The target is the bacterial Fe-S assembly protein IscX.

Target sequence: MTRPIPHPASRFSWDNETAIVRALEAAYPRVSRFNLTPEKLEEMIRSLPGFMNGSGPPDDDIFNRLIIQWIDLDEDDDDGRWDAGA

Starting binder sequence: DRESRRRRLRRYRRFFYKIFKALLKKILRKIKRRGDDELVEFIEELLEEVEEAEEEEEEEVEDEDEIERKAIRLMRKILKLLKIVIRIVIRRRR

Structure prediction before any mutation:
Amino acid sequence: MTRPIPHPASRFSWDNETAIVRALEAAYPRVSRFNLTPEKLEEMIRSLPGFMNGSGPPDDDIFNRLIIQWIDLDEDDDDGRWDAGA
Amino acid sequence: DRESRRRRLRRYRRFFYKIFKALLKKILRKIKRRGDDELVEFIEELLEEVEEAEEEEEEEVEDEDEIERKAIRLMRKILKLLKIVIRIVIRRRR
């Protein structure tokens, strides 16, 4: 008898932006971050493993903060994700 | 529903300006390491234009067409810059 192994030990929600950004990079390492809309980003976040979908985003500006943080993760990478998208 | 469309377009422009700023800052760091002073100046000017456009989005603007035209012009400049940067990266990989 096999049990499902829960991969993420922690759960997170809109109040933990660092966890969201880490999860986005882990789940979508090759997605172009430069072609997203706020609606698409929300959809991607709500689909993250461990994300708790109990409430809506706290404000409209959260997506602006999240996209900047996600883009900043690959700082100083000469061969980073520049080739992965347009 | 024209007011709803206007609010969505403004939300999208604000979101894209945040992306453009972050992108331009990353490109600027890479280009400064190469010593390309002309391209550095171009990127710094473009960054100032994006910051100005972002500030204008926080004000009520009478000429919606002018704001839209400015956004399109900025997008075209950034896409032109991306093509240049991609060619630089591709040459290093070949």

All structures and binding effects described here come from computational prediction, and none is a laboratory measurement.

The model indicates that R11L+K30R weakens the interface. In the parent, binder R11 on helix 1 packs against target P38 and forms a salt bridge with E39, while binder K30 only grazes target D77, D78 and W82. The mutant cannot be placed with confidence. Loss of the salt bridge is a plausible cause, although the two mutations are not separated.

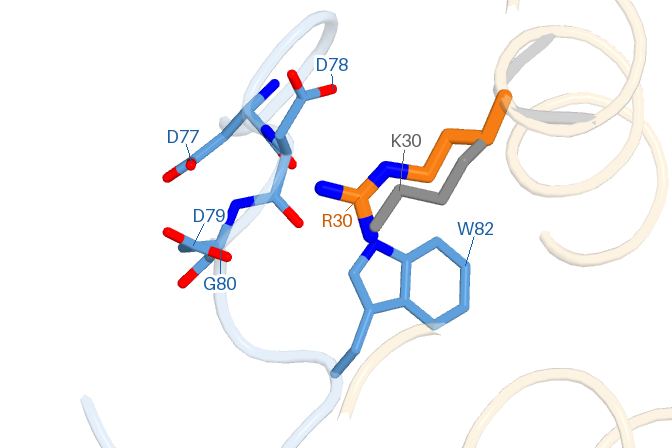
K30R overlaid on the parent's pose near target D77, D78 and W82, with the old side chain gray, the new one orange and target residues blue. These views use one predicted model apiece and draw its polar contacts as dashes; some don't hold up in repeat predictions, and the text doesn't count them.

Compared with the parent, R11Q is predicted to reduce affinity. This mutant also lacks a reliable pose. Glutamine is polar but shorter and uncharged, so the result suggests that binder position 11 needs the reach or charge of arginine to engage target E39.

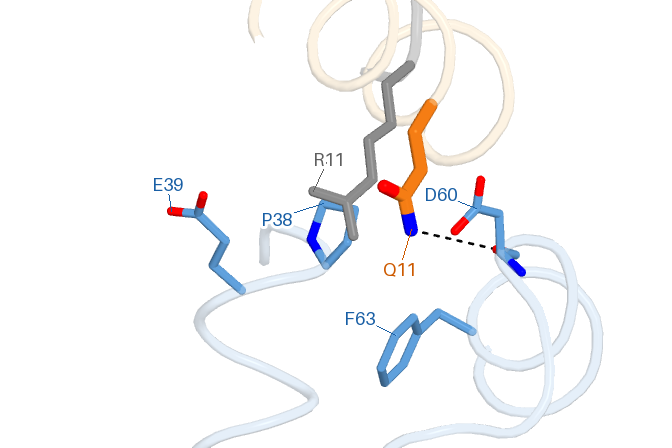
R11Q with target P38, E39, D60 and F63.

Prediction places Y12D+R33K about level with the parent, which is retained. Binder Y12 packs on target P38 and E39 and hydrogen-bonds to E39, whereas aspartate only brushes T37 and P38. Binder position 33 loses a marginal contact with target D78, and binder I86 gains packing on target W82. The tyrosine appears dispensable in this background.

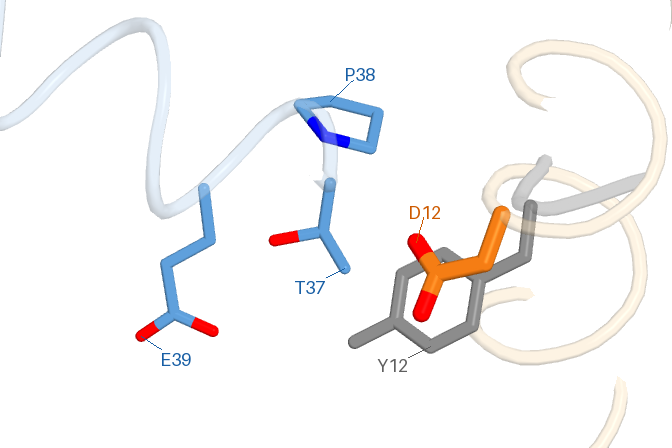
Y12D with target T37, P38 and E39.

For I27V+K30R, predicted binding is essentially unchanged, and neither mutation is kept. Binder V27 packs on target W82 as isoleucine does, and R30 stays at the fringe of the target's acidic loop. Tolerance of K30R here points to R11L as the damaging half of the earlier pair.

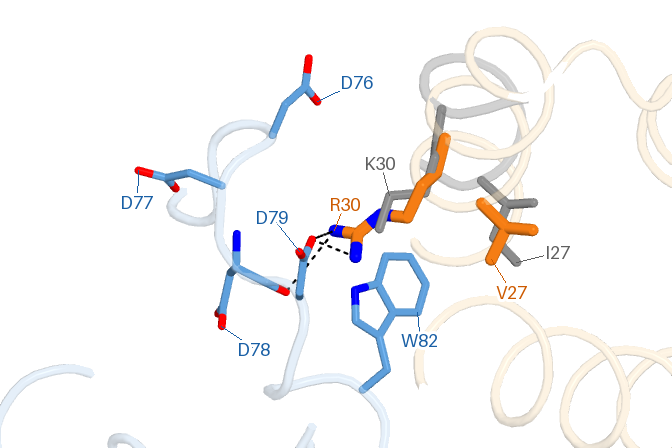
I27V+K30R with target D77, D78, D79 and W82.

The model indicates that I27G+V89L strengthens the interface, and this mutant becomes the parent. Glycine at binder position 27 gives up most of the packing on target W82, while position 89 on helix 3 only skims target D83 with either side chain. These contacts do not explain the gain.

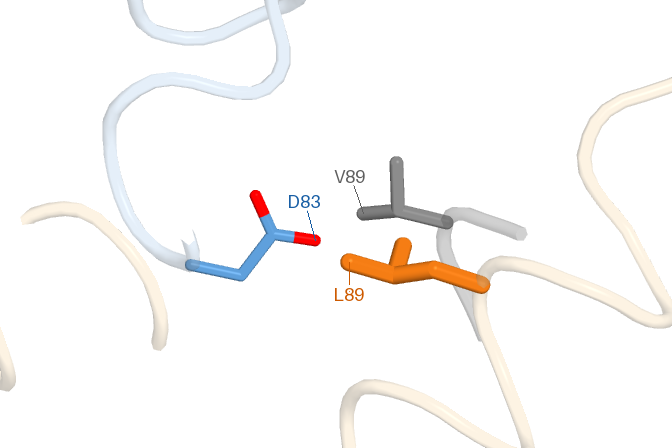
V89L with target D83.

Relative to the new parent, I86K is predicted to enhance affinity and is carried forward. Binder I86 on helix 3 has no persistent target contact, but lysine hydrogen-bonds to the backbone of target D83 and A84. A long, positively charged donor plausibly suits the exposed carbonyls of this acidic tail.

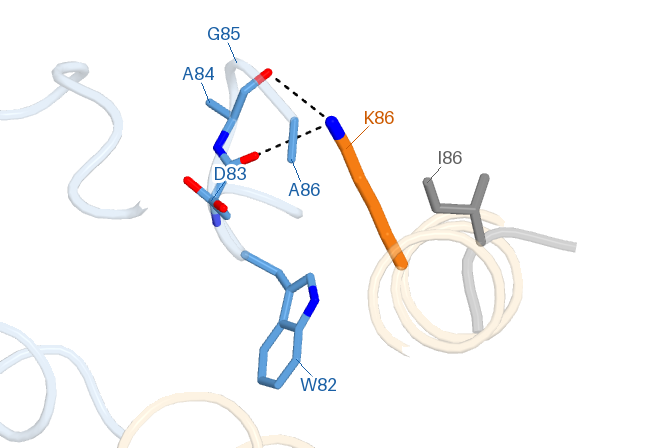
I86K with target W82, D83 and A84, the old binder overlaid on the new pose.

Prediction places I19E+L82M far below the parent. Binder I19 packs on target F34 and I67, and binder L82 on target F34 and W82, but the mutant has no dependable pose. A negative charge on this hydrophobic patch of an already acidic target is probably costly, though methionine may also contribute.

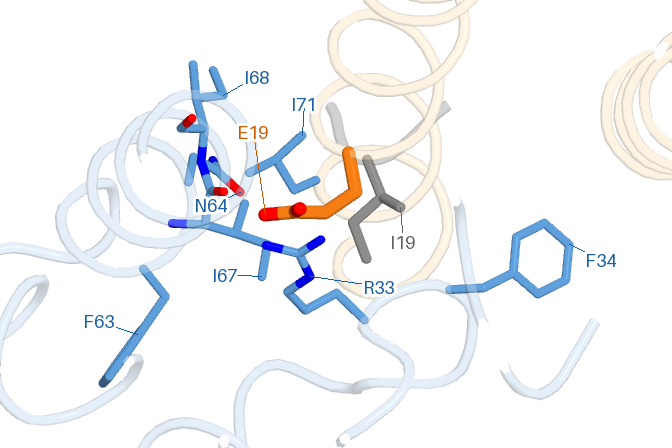
I19E overlaid on the parent's pose near target F34, I67 and I71.

For K26R+L82H, predicted binding is much weaker. In the parent, binder K26 packs on target I71, hydrogen-bonds to the backbone of I71 and D74, and forms a salt bridge with D74. No confident placement emerges for the mutant. Arginine keeps the charge but changes the geometry, and histidine brings polarity between target F34 and W82. Both mutants that replace binder L82 fare badly, which suggests, without isolating it, that leucine matters there.

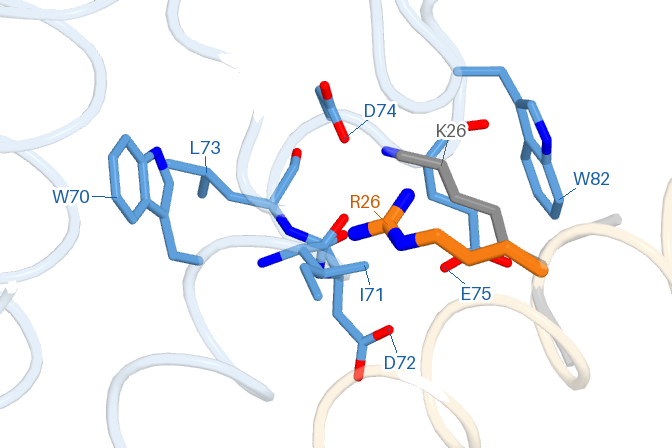
K26R overlaid on the parent's pose near target I71, D74 and W82.

The model indicates that I19S+M75K strengthens the interface, and both mutations enter the parent. Binder S19 keeps the contact with target I67 but loses F34, and position 75 on helix 3 has no lasting contact before or after. Elsewhere, binder K30 gains a hydrogen bond to the backbone of target D76. The added positive charge may help, but the source of the gain is unclear. Position 19 evidently tolerates a small, neutral polar residue.

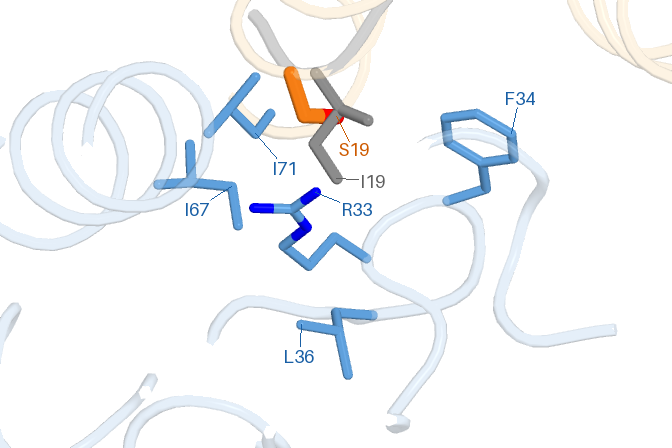
I19S with target F34, I67 and I71.

Compared with the parent, R11Y+Y12N is predicted to reduce affinity. Binder Y11 keeps the packing on target P38 and adds packing and a backbone hydrogen bond at D60. Binder position 12 shifts from target T37 to P38, and binder L89 loses contact with target W82. As with leucine and glutamine, removing the positive charge at position 11 may be the cost, one that the new contacts do not repay.

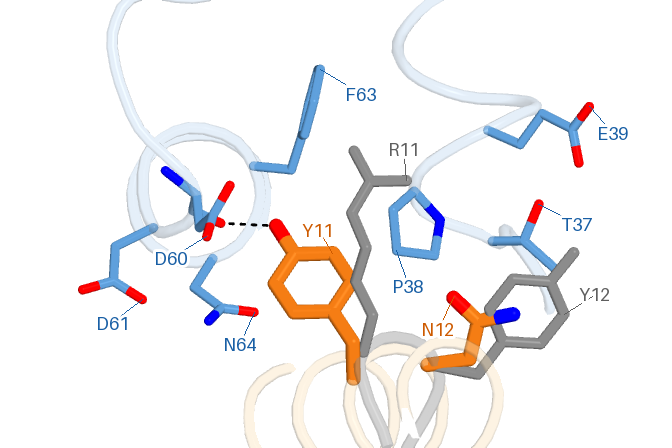
R11Y+Y12N with target T37, P38, E39 and D60.

Prediction places S19V+F20A above the parent, and the pair is adopted. Binder V19 packs on target F34, I67 and I71, where serine reaches only I67. Binder position 20 relinquishes target F34, but binder F16 and I78 now pack on it, and binder R11 gains a salt bridge with target D60. Valine plausibly fits the hydrophobic patch better, while alanine may let neighboring side chains close around it.

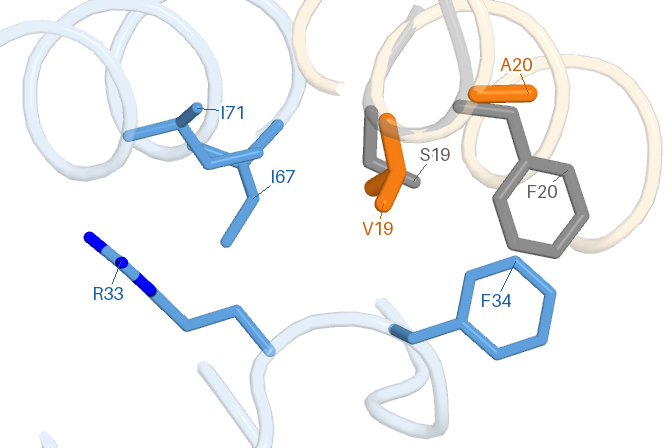
S19V+F20A with target F34, I67 and I71.

For F16Y+R29K, predicted binding is about the same, so the parent stands. Binder Y16 packs on target F34 as phenylalanine does, and K29 forms a salt bridge with target D76 where arginine has no stable contact. Binder K30 also pairs with target D79, but binder V19 loses target I71 and binder K26 loses target W82. The gains and losses may cancel.

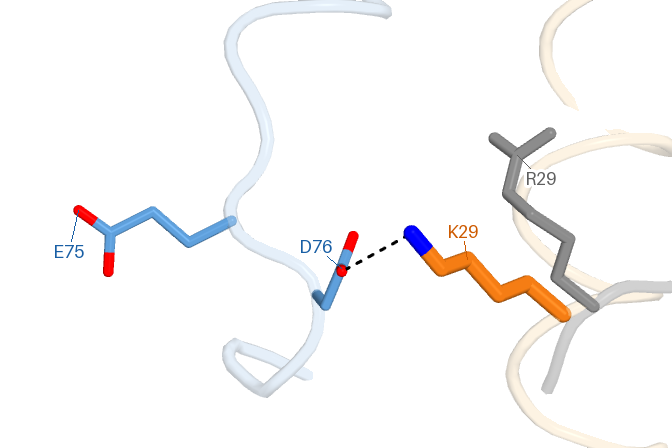
R29K with target E75 and D76.

The model indicates that L79F leaves the interface about as strong as before, and it is not adopted. Binder position 79 on helix 3 packs on target F34 with either residue, and the ring also reaches target A84. The site appears to accept a larger hydrophobic side chain without rewarding it.

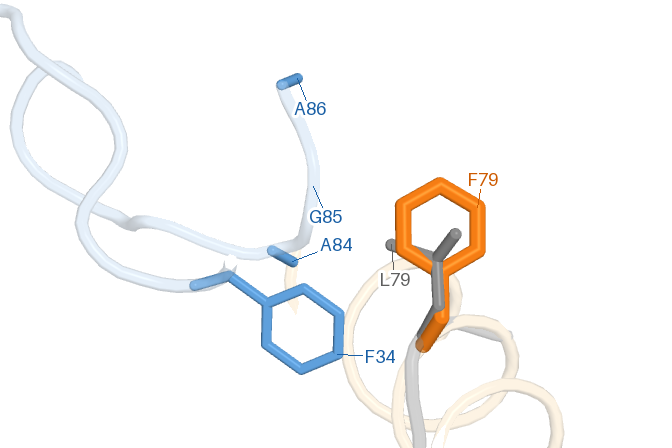
L79F with target F34 and A84.

Relative to the parent, L23F is predicted to preserve affinity and is likewise set aside. Binder F23 keeps the leucine's contacts with target F34, I71 and D83 and adds R33, while binder K26 loses its packing on target W82. Extra bulk seems only to redistribute contacts.

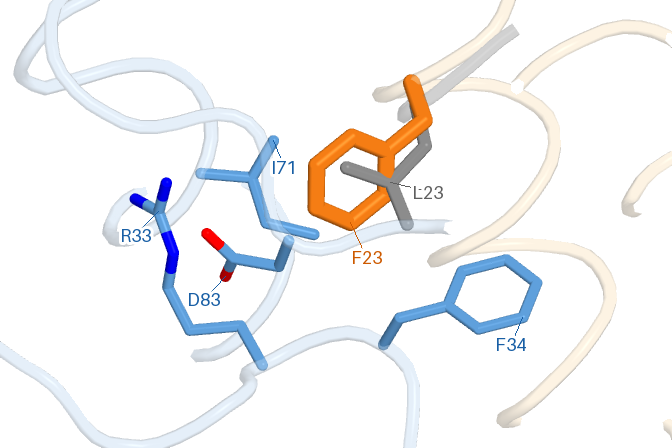
L23F with target R33, F34, I71 and D83.

Prediction places the reversion K86I roughly level with the parent, which keeps its lysine. Binder K86 now packs on target W82 and A84, and isoleucine packs on W82 and G85. Binder K30 and R93 gain salt bridges with target D79 and D83, while binder V19 and V85 lose hydrophobic contacts. The earlier advantage of lysine appears to depend on context, consistent with its backbone hydrogen bonds being absent from this parent.

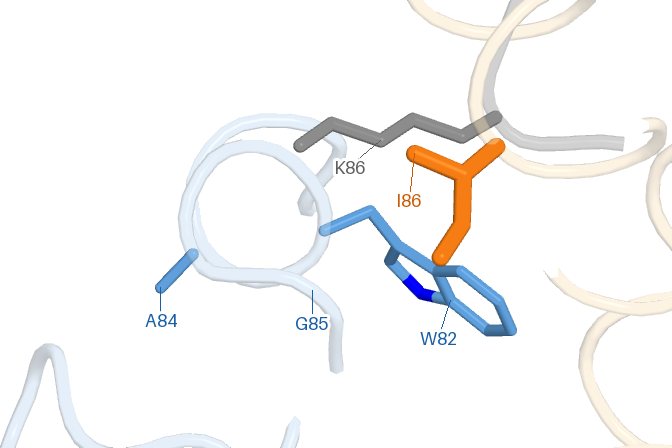
K86I with target W82, A84 and G85.

For K75I+K86R, predicted binding is weaker. Binder K75 packs on target F34 in the current parent, and isoleucine loses that contact. Binder R86 packs on target F34 and W82 in place of W82 and A84. Farther away, binder Y12 loses its contacts with target P38 and E39, although binder K30 gains a salt bridge with target D79. The binder may be sitting differently, and neither mutation can be blamed alone.

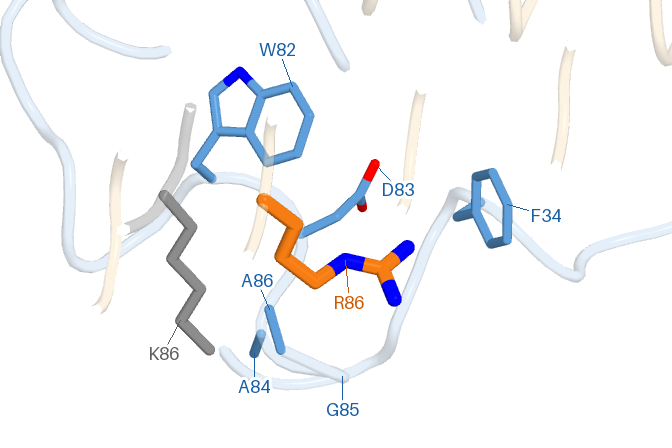
K86R with target F34, W82 and A84.

The model indicates that Y12R strengthens the interface, and it joins the parent. Binder R12 keeps the packing on target T37 and E39, gives up P38, and turns the hydrogen bond with E39 into a salt bridge. Binder R11 also pairs with target E39, and binder I90 gains packing on target D79. Charge complementarity at E39 is the likely benefit, although the earlier tolerance of aspartate suggests that it is not essential at position 12.

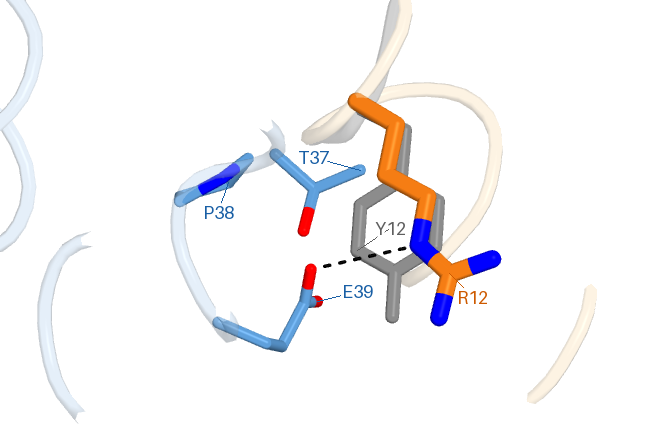
Y12R with target T37, P38 and E39.

Compared with the parent, K30Y+K83L is predicted to preserve affinity and is not retained. Binder K30 forms a salt bridge with target D78, whereas tyrosine only grazes D79. Binder position 83 makes no consistent contact in either form. Binder K26 gains packing on target I71 and moves away from the like-charged target R33, which may offset the lost bridge and the contacts lost by binder K86 and I90.

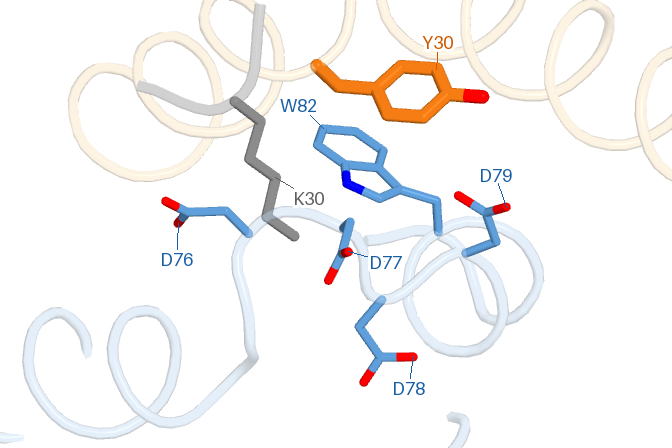
K30Y with target D77, D78 and D79.

The best design is the Y12R mutant, which differs from the start by Y12R+I19V+F20A+I27G+M75K+I86K+V89L. Its predicted binding is far better than that of the starting binder, and its interface is modelled with confidence.

Final binder sequence: DRESRRRRLRRRRRFFYKVAKALLKKGLRKIKRRGDDELVEFIEELLEEVEEAEEEEEEEVEDEDEIERKAIRLKRKILKLLKIVKRILIRRRR

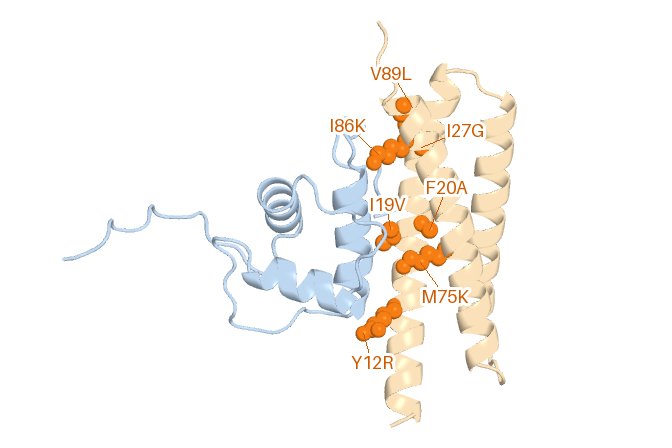
The final complex, with the target pale blue, the binder pale orange and the side chains that differ from the start as orange spheres.

The predictions favor a binder that covers the hydrophobic center of IscX and meets its acidic rim with positive charge. On helix 1, binder F15, which is never varied, packs across target L36, T37, P38, L41, F63 and I67, while V19, A22 and L23 together cover target F34, I67 and I71. Binder F16, K75, I78, L79 and L82 also surround target F34, and L82, V85, K86 and L89 pack on target W82. These sites mostly favor nonpolar side chains, with modest size sufficient at position 19 and no gain from an aromatic ring at 23 or 79.

At the rim, the predictions favor arginine at binder positions 11 and 12, both paired with target E39 and R11 also with D60. Binder K26 and K30 pair with target D77 and D78, though position 30 is permissive. Replacing binder R11 with a neutral residue is the clearest change to avoid. Glutamate at position 19, substitution of L82 and arginine at position 26 also warrant caution, although each appears only in double mutants.